Scientist: The target is a bacterial DUF523 domain-containing protein, with this sequence: MSPGAWPRPRVVVSACLGFAAVRYSGELIPDKVVAALKEHVDFVPVCPEVEIGLGVPRPVVRLVRGEEGPRMVQPKTGEDLTERMRAFSQRFLQGLGEVEGFLLKNRSPSCALKDAKRYAHAEGGGVVGKGPGLFAQAVEEVQTVGK

The starting minibinder is: MKTKEEKIFEQVLNELEKLMSAKKPKIATLPYETLEDQTYAVLMAFRLMKLNREIQRAKKKKNKLKKKFKTYPVLIQILDEGKIEIMAVEKENQ

Folding the sequences together gives this model.
């Protein structure tokens, strides 16, 4: 294929990978792959935790294993954020339009593809498994049903 | 001899084809030695998904045109009084 014939993909990206200092701690994690891709990809940055109103900085959130799937909780406040995160995720994805994919931060309770920790209890109690973050799970569900 | 980029491109394409044909969601893991190779692989994965979508759209438009243009070759005959007749001939094979 000739150089300049490649179409420009539209890609949702975790905002903390180089677009905003939006990690729970307020730190920016530069990602060199994302930086190199900016010239070739139309990125749509998102931070699901900021979008549901948790702020920067914010108390950590955890995924807690439950009988009906993981629950997103914030131990310091006692809040269960599961439905807020799922509602935001559906709203965001419904309004997104066409994208060629998602480039999401690993280990995030919102964005991880497969390596978000699952805890036994809100207060910790040890990691009992790993799986997708809640935003990433919503993405997987939309793409499977008929994106 | 394939270049490094050509090898990465083929690897990414093959894995995408496997993932897209799978009946259940799967995860492919592709290790790369350098940042440059990792960047290229990620870029090509997204570019291939964009290109595939554009091909599918072009294929859909082609099918609409094909339906409207059912015949391709024309047979032309010149008649006695300077008239011409044009007939479209549908071919079933190439």
């Amino acid at each position: 294929m000739s150089p300049g014939a490649w179409p420009r993909p539209r890609v949702v990206v975790s905002a903390c990978l180089g677009f905003a200092a939006v990690r729970y701690s307020g730190e920016l994690i530069p990602d060199k792959v994302v930086a190199a891709l900016k010239e070739h990809v139309d990125f749509v940055p998102v931070c699901p935790e900021v979008e549901i109103g948790l702020g920067v900085p914010r108390p950590v959130v955890r995924l807690v294993r439950g009988e009906e799937g993981p629950r997103m909780v914030q131990p310091k406040t006692g809040e269960d954020l599961t439905e807020r995160m799922r509602a935001f995720s559906q709203r965001f994805l419904q309004g997104l339009g066409e994208v060629e994919g998602f480039l999401l931060k690993n280990r995030s309770p919102s964005c991880a593809l497969k390596d978000a920790k699952r805890y036994a209890h809100a207060e910790g109690g040890g990691v009992v498994g790993k799986g997708p973050g809640l935003f990433a799970q919503a993405v997987e569900e939309v793409q499977t049903v008929g994106k | 001899m394939k270049t490094k980029e050509e090898k990465i491109f083929e690897q990414v394409l093959n894995e995408l084809e496997k993932l897209m044909s799978a009946k259940k969601p799967k995860i492919a893991t592709l290790p790369y030695e350098t940042l440059e190779d990792q960047t290229y692989a990620v870029l090509m994965a997204f570019r291939l998904m964009k290109l595939n979508r554009e091909i599918q759209r072009a294929k859909k438009k082609k099918n609409k045109l094909k339906k409207k243009f059912k015949t391709y070759p024309v047979l032309i005959q010149i008649l006695d009084e300077g008239k011409i007749e044009i007939m479209a001939v549908e071919k079933e094979n190439q």

Where does it sit?

Colleague: Its second helix lies across a hydrophobic patch that includes target Pro9, Val11, Val33, Leu37 and Leu103, bordered by the acidic Glu98 and Glu100. Every structure here, and every gain, loss or lack of change, is computed rather than measured.

Scientist: Each variant carries replacements in the parent sequence, the best binder so far. What does p.Phe46Arg + p.Arg47Leu do?

Colleague: It is expected to reduce affinity, so the parent stays. Binder Phe46 rests against target Pro9, Val11, Gly101 and Leu103, and binder Arg47 against target Trp6 and Pro9. The variant cannot be placed reliably. Burying a charge in that nonpolar patch is plausibly costly, though either replacement could contribute.

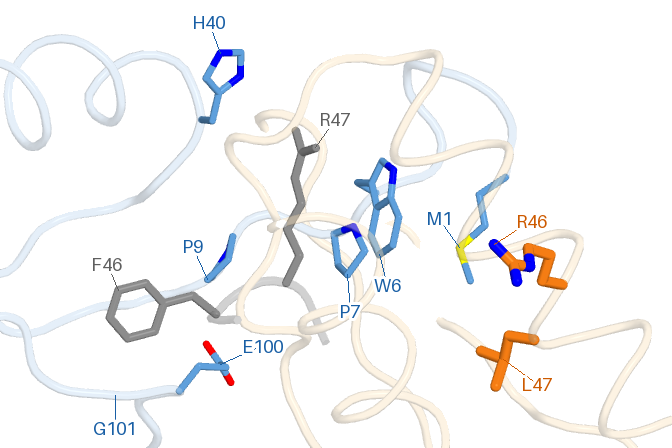
The p.Phe46Arg + p.Arg47Leu variant is overlaid on the parent's pose near target Trp6, Pro9 and Gly101, with old side chains gray, new ones orange and target residues blue. Here and below, any dashes link polar atoms that lie close in one sampled model; only those that persist from model to model count as bonds in the text.

Scientist: And p.Leu43Asn + p.Arg57Asp?

Colleague: That pair is predicted to destabilize the complex and is dropped. Binder Leu43 touches target Leu37 and His40, while binder Arg57 forms a salt bridge with target Glu98. The new pose is uncertain, but asparagine offers less hydrophobic surface, and aspartate may repel the glutamate.

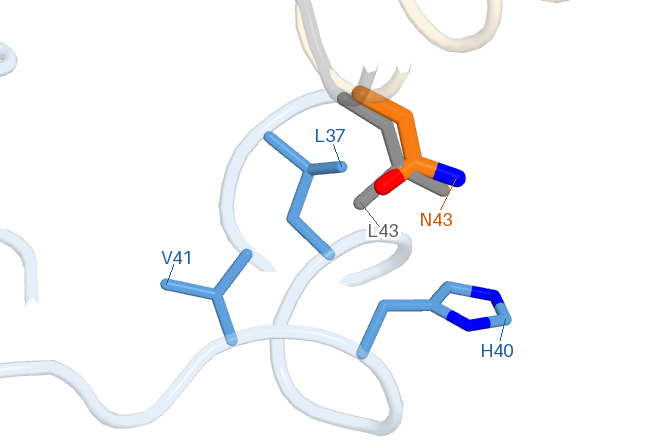
The p.Leu43Asn replacement appears beside target Leu37, His40 and Val41.

Scientist: What about p.Leu35Glu + p.Val42Asp + p.Phe46Met?

Colleague: It is expected to reduce affinity sharply, and the parent stands. Binder Leu35 contacts target Lys32 and Val33, and binder Val42 contacts target Val33 and Leu37. No dependable structure emerges. An aspartate facing nonpolar side chains is one suspect, as is losing the binder's Phe46 ring.

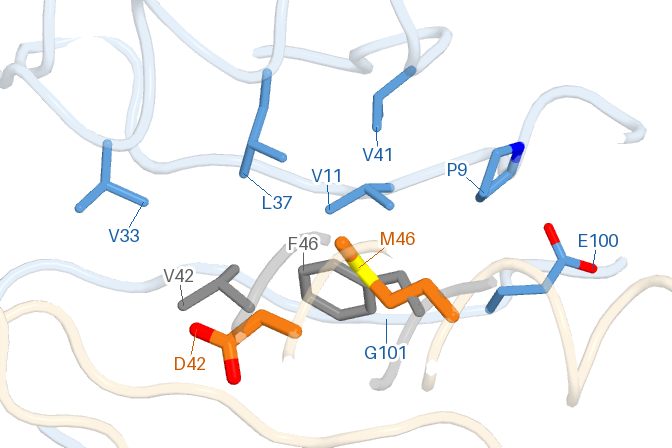
Target Pro9, Val11, Val33 and Leu37 are drawn with p.Val42Asp + p.Phe46Met.

Scientist: How does p.Ile27Phe + p.Leu43Lys fare?

Colleague: It is predicted to destabilize the complex and is set aside. In the parent, loop residue Ile27 lies against target Leu113 and Lys114. The variant's placement is unclear. Lysine, like asparagine, may be a poor partner for target Leu37, but neither is tested alone.

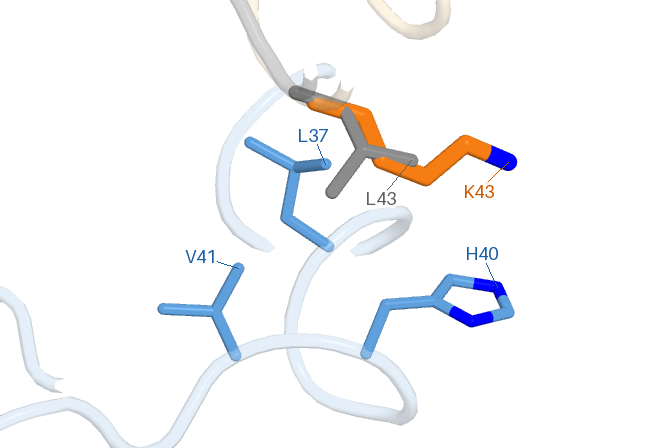
The p.Leu43Lys replacement is shown with target Leu37, His40 and Val41.

Scientist: What happens with p.Phe9Leu + p.Val42Phe + p.Arg57Met?

Colleague: Predicted affinity is about unchanged, so the parent remains. Binder Phe42 keeps the valine's contacts and also reaches target Leu103, while binder residues 74 to 76 gain contacts with target Phe102. Binder position 57 loses its salt bridge, and position 9 its faint contact with target Trp6. Gains and losses may cancel.

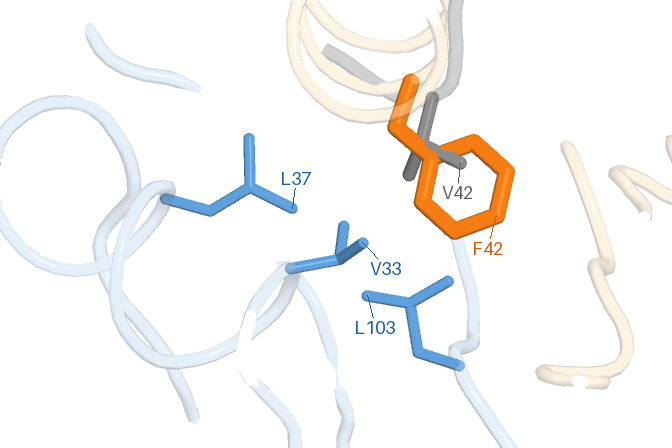
Target Val33, Leu37 and Leu103 accompany p.Val42Phe.

Scientist: And p.Gln11Glu + p.Thr71Tyr?

Colleague: This variant is expected to enhance affinity and becomes the parent sequence. Position 11 is in the binder's first helix and 71 in its second strand, and neither touches the target consistently, before or after. Binder Val42 even loses contact with target Val33. The contacts do not explain the gain.

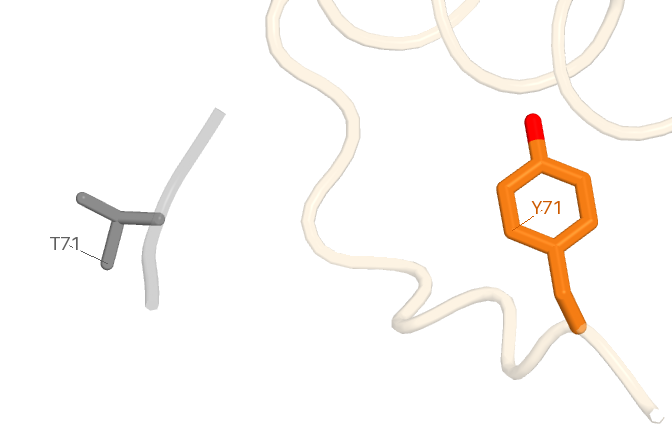
The p.Thr71Tyr replacement is shown with the earlier binder overlaid on the variant's pose and no target residue near enough to draw.

Scientist: What does p.Arg47Gln + p.Leu75Arg + p.Gln77Met do?

Colleague: It is predicted to destabilize the complex and is not kept. Binder Gln47 preserves the arginine's contacts. In the parent's second strand, however, Leu75 meets target Phe102 and Leu113, and Gln77 meets target Lys105, Asn106 and Leu113. Both new residues disengage, the binder moves, and its backbone hydrogen bonds to target Phe102 disappear. Arginine probably suits the leucine's hydrophobic surroundings poorly.

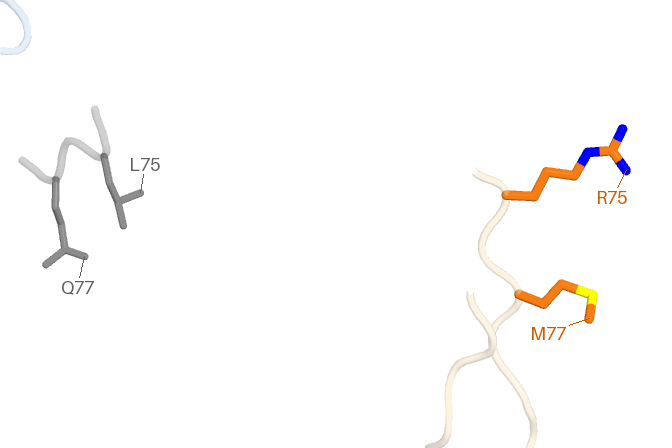
The earlier binder is overlaid on the variant's pose at p.Leu75Arg + p.Gln77Met, with no target residue in drawing range.

Scientist: How about p.Leu75Ser + p.Ile76Glu?

Colleague: These are expected to reduce affinity greatly, so the parent stays. Binder Ile76 touches target Leu103 and makes backbone hydrogen bonds with target Phe102 and Leu104. Both replaced positions lose their hold as the binder shifts. Although glutamate has the same backbone groups, the pairing may need hydrophobic side chains to hold the strand in place.

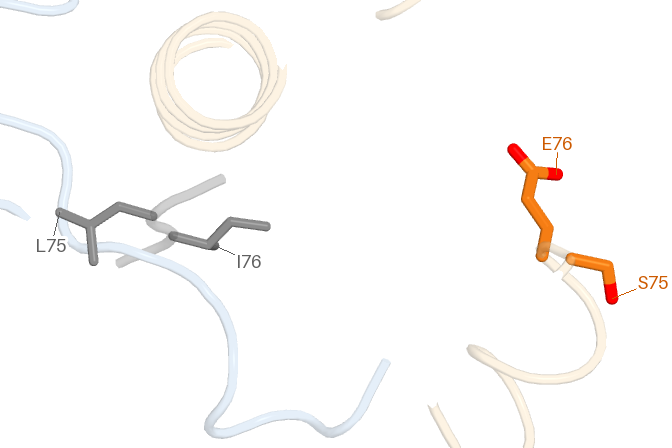
The earlier binder is superimposed on the pose of p.Leu75Ser + p.Ile76Glu, with no target residue close enough to show.

Scientist: And p.Pro73Leu + p.Glu85Asp + p.Met87Lys?

Colleague: Together they are predicted to stabilize the complex greatly, giving a new parent sequence. Where binder Pro73 touches target Phe102, Leu73 meets target Glu100 and Val145. In the binder's third strand, Asp85 keeps the salt bridge to target Lys114, while Lys87 gives up methionine's contact with target Leu113 and adds a salt bridge to target Glu140. Binder Asp80 also gains a hydrogen bond to target Asn106. Removing proline may make the strand more regular, and the new charge pair may help, but the credit cannot be divided.

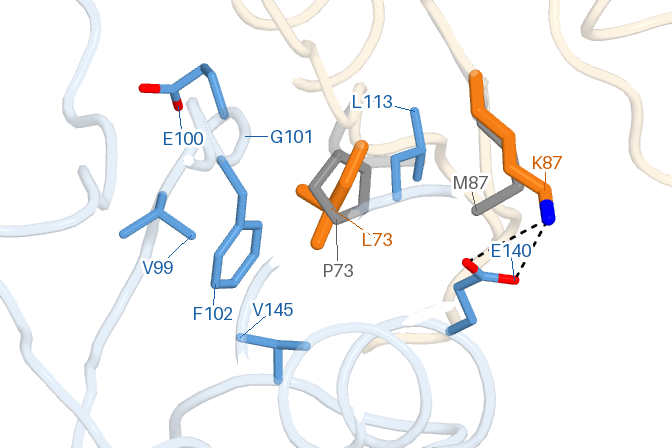
Target Glu100, Phe102, Leu113, Glu140 and Val145 are drawn around p.Pro73Leu + p.Met87Lys.

Scientist: What comes of p.Leu35Glu + p.Lys50Met + p.Asp85Gly?

Colleague: Little change in affinity is expected, and the parent is retained. Binder Glu35 still contacts target Lys32 and Val33. Binder Met50 stays against target Pro7 and Glu100 without lysine's salt bridge, and binder Gly85 releases target Lys114. Those charge pairs seem dispensable here. The tolerance of Glu35 also hints that its earlier companions, Asp42 and Met46, are the likelier problem in that variant.

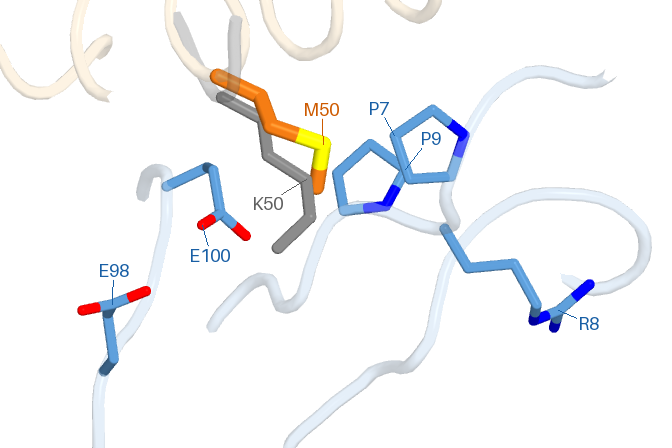
The p.Lys50Met replacement appears with target Pro7, Arg8, Pro9 and Glu100.

Scientist: And p.Arg57His + p.Lys87Asn?

Colleague: Predicted stability is much the same, so neither is adopted. Binder His57 trades the salt bridge with target Glu98 for a hydrogen bond, while binder Asn87 only grazes target Glu140. New helix contacts with target Val33 and Phe102 may compensate, or those salt bridges may contribute little.

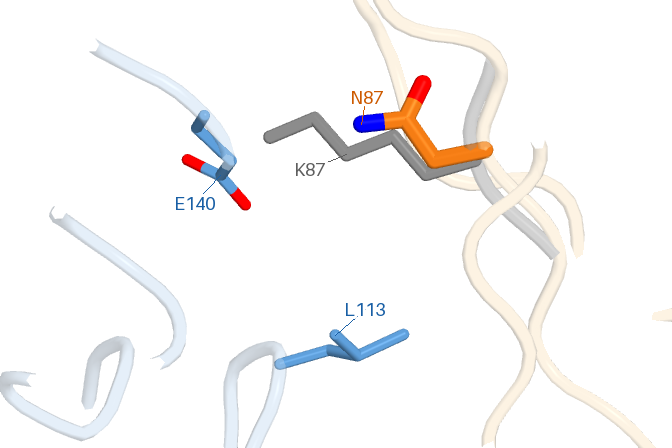
Target Leu113 and Glu140 are shown beside p.Lys87Asn.

Scientist: How does p.Ile76Phe + p.Ile78Ser compare?

Colleague: It is expected to reduce affinity and is discarded. Binder Phe76 keeps the backbone pairing and touches target Leu103. Binder Ile78 sits against target Val33 and Leu103, whereas Ser78 touches target Leu17 and hydrogen-bonds to target Leu104 and Asn106. Those bonds may not repay the lost hydrophobic packing, though the phenylalanine's bulk could also matter.

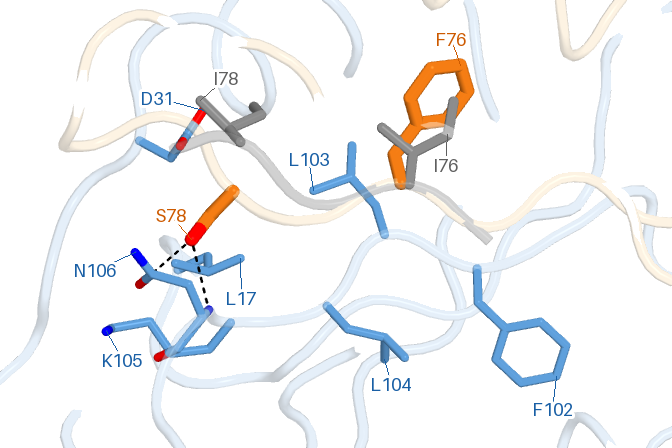
Target Leu17, Phe102, Leu103, Leu104 and Asn106 accompany p.Ile76Phe + p.Ile78Ser.

Scientist: What about p.Glu54Leu + p.Ile78Val?

Colleague: The predicted effect on affinity is roughly neutral, and the parent stays. Binder Leu54 removes a negative charge near target Glu98 and brushes target Pro7. The smaller binder Val78 loses target Val33 and only skims Leu103 and Asn106. Relief of repulsion may offset looser packing.

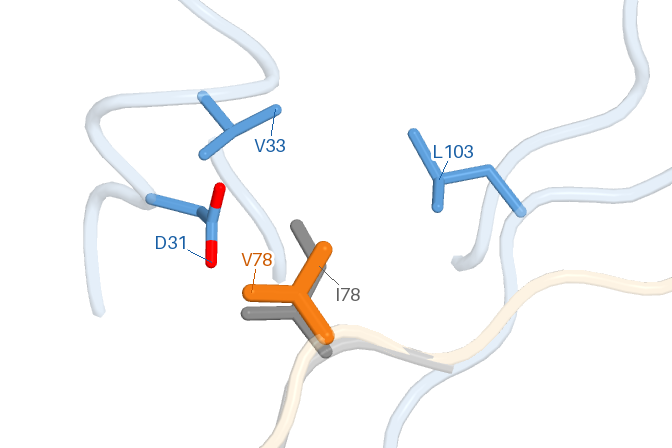
The p.Ile78Val replacement is drawn with target Asp31, Val33 and Leu103.

Scientist: And p.Leu73Pro + p.Ile78Leu?

Colleague: That variant is predicted to destabilize the complex severely and is dropped. It has no trustworthy pose. Restoring proline could cost the contacts with target Glu100 and Val145, and leucine may fit target Val33 and Leu103 less well than isoleucine.

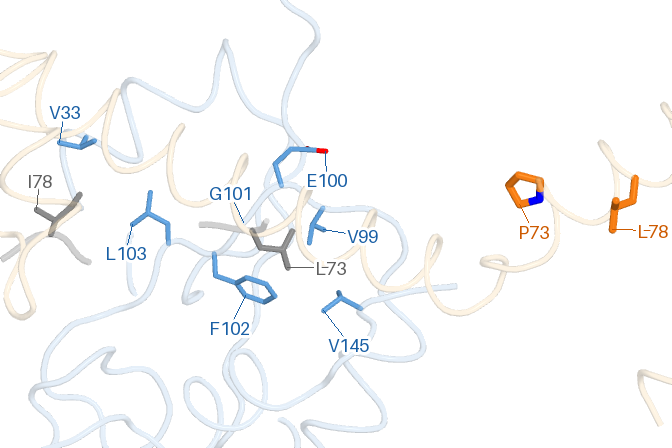
The p.Leu73Pro + p.Ile78Leu variant is overlaid on the parent's pose near target Val33, Glu100, Leu103 and Val145.

Scientist: What does p.Ile78Leu + p.Asn93Lys do?

Colleague: It is expected to reduce affinity sharply, leaving the parent in place. Again the pose is unresolved. Binder Asn93, in the third strand, has no lasting target contact, so suspicion falls on the shared Leu78, without proof. Isoleucine and valine branch next to the backbone, which favors strands and may explain why leucine substitutes poorly.

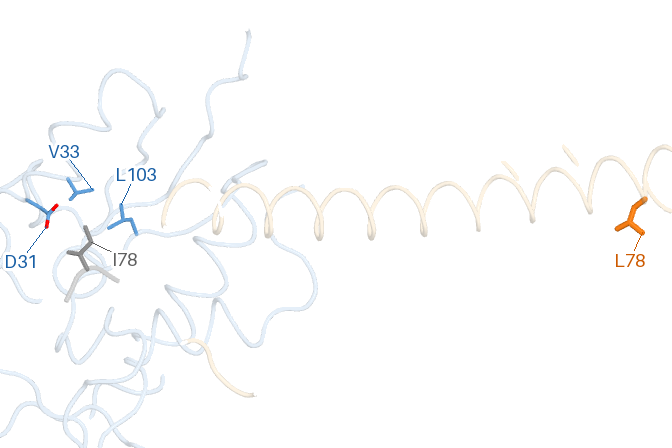
The p.Ile78Leu replacement is overlaid on the parent's pose beside target Asp31, Val33 and Leu103.

Scientist: Which design is best overall?

Colleague: The one carrying p.Gln11Glu + p.Thr71Tyr + p.Pro73Leu + p.Glu85Asp + p.Met87Lys. This combination is expected to enhance affinity greatly over the start, and its interface is confidently modelled. Its sequence is: MKTKEEKIFEEVLNELEKLMSAKKPKIATLPYETLEDQTYAVLMAFRLMKLNREIQRAKKKKNKLKKKFKYYLVLIQILDEGKIDIKAVEKENQ

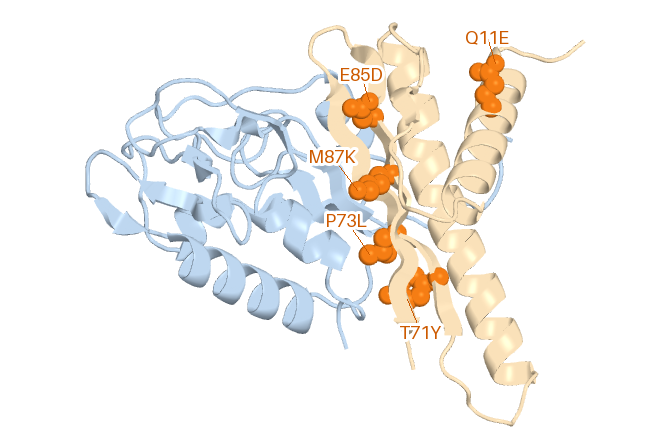
The whole final complex shows the target in pale blue and the binder in pale orange, with side chains that differ from the start as orange spheres.

Scientist: So what does this target want from a binder?

Colleague: The predictions favor a hydrophobic helix face together with a strand whose backbone pairs with target Glu100, Phe102 and Leu104. On the binder's helix, that means nonpolar residues at 42 and 43 and phenylalanine at 46. On its strand, Val74 and Ile76 supply the pairing, while Leu73, Leu75 and Ile78 supply packing, with valine apparently tolerated at 78. Complementary charges face target Glu98, Glu100, Lys114 and Glu140, although several of these salt bridges seem replaceable.

With the caution that every variant combines replacements, the predictions disfavor charged or polar residues at binder positions 42, 43, 46, 75 and 76, aspartate at 57, proline at 73, and serine or leucine at 78.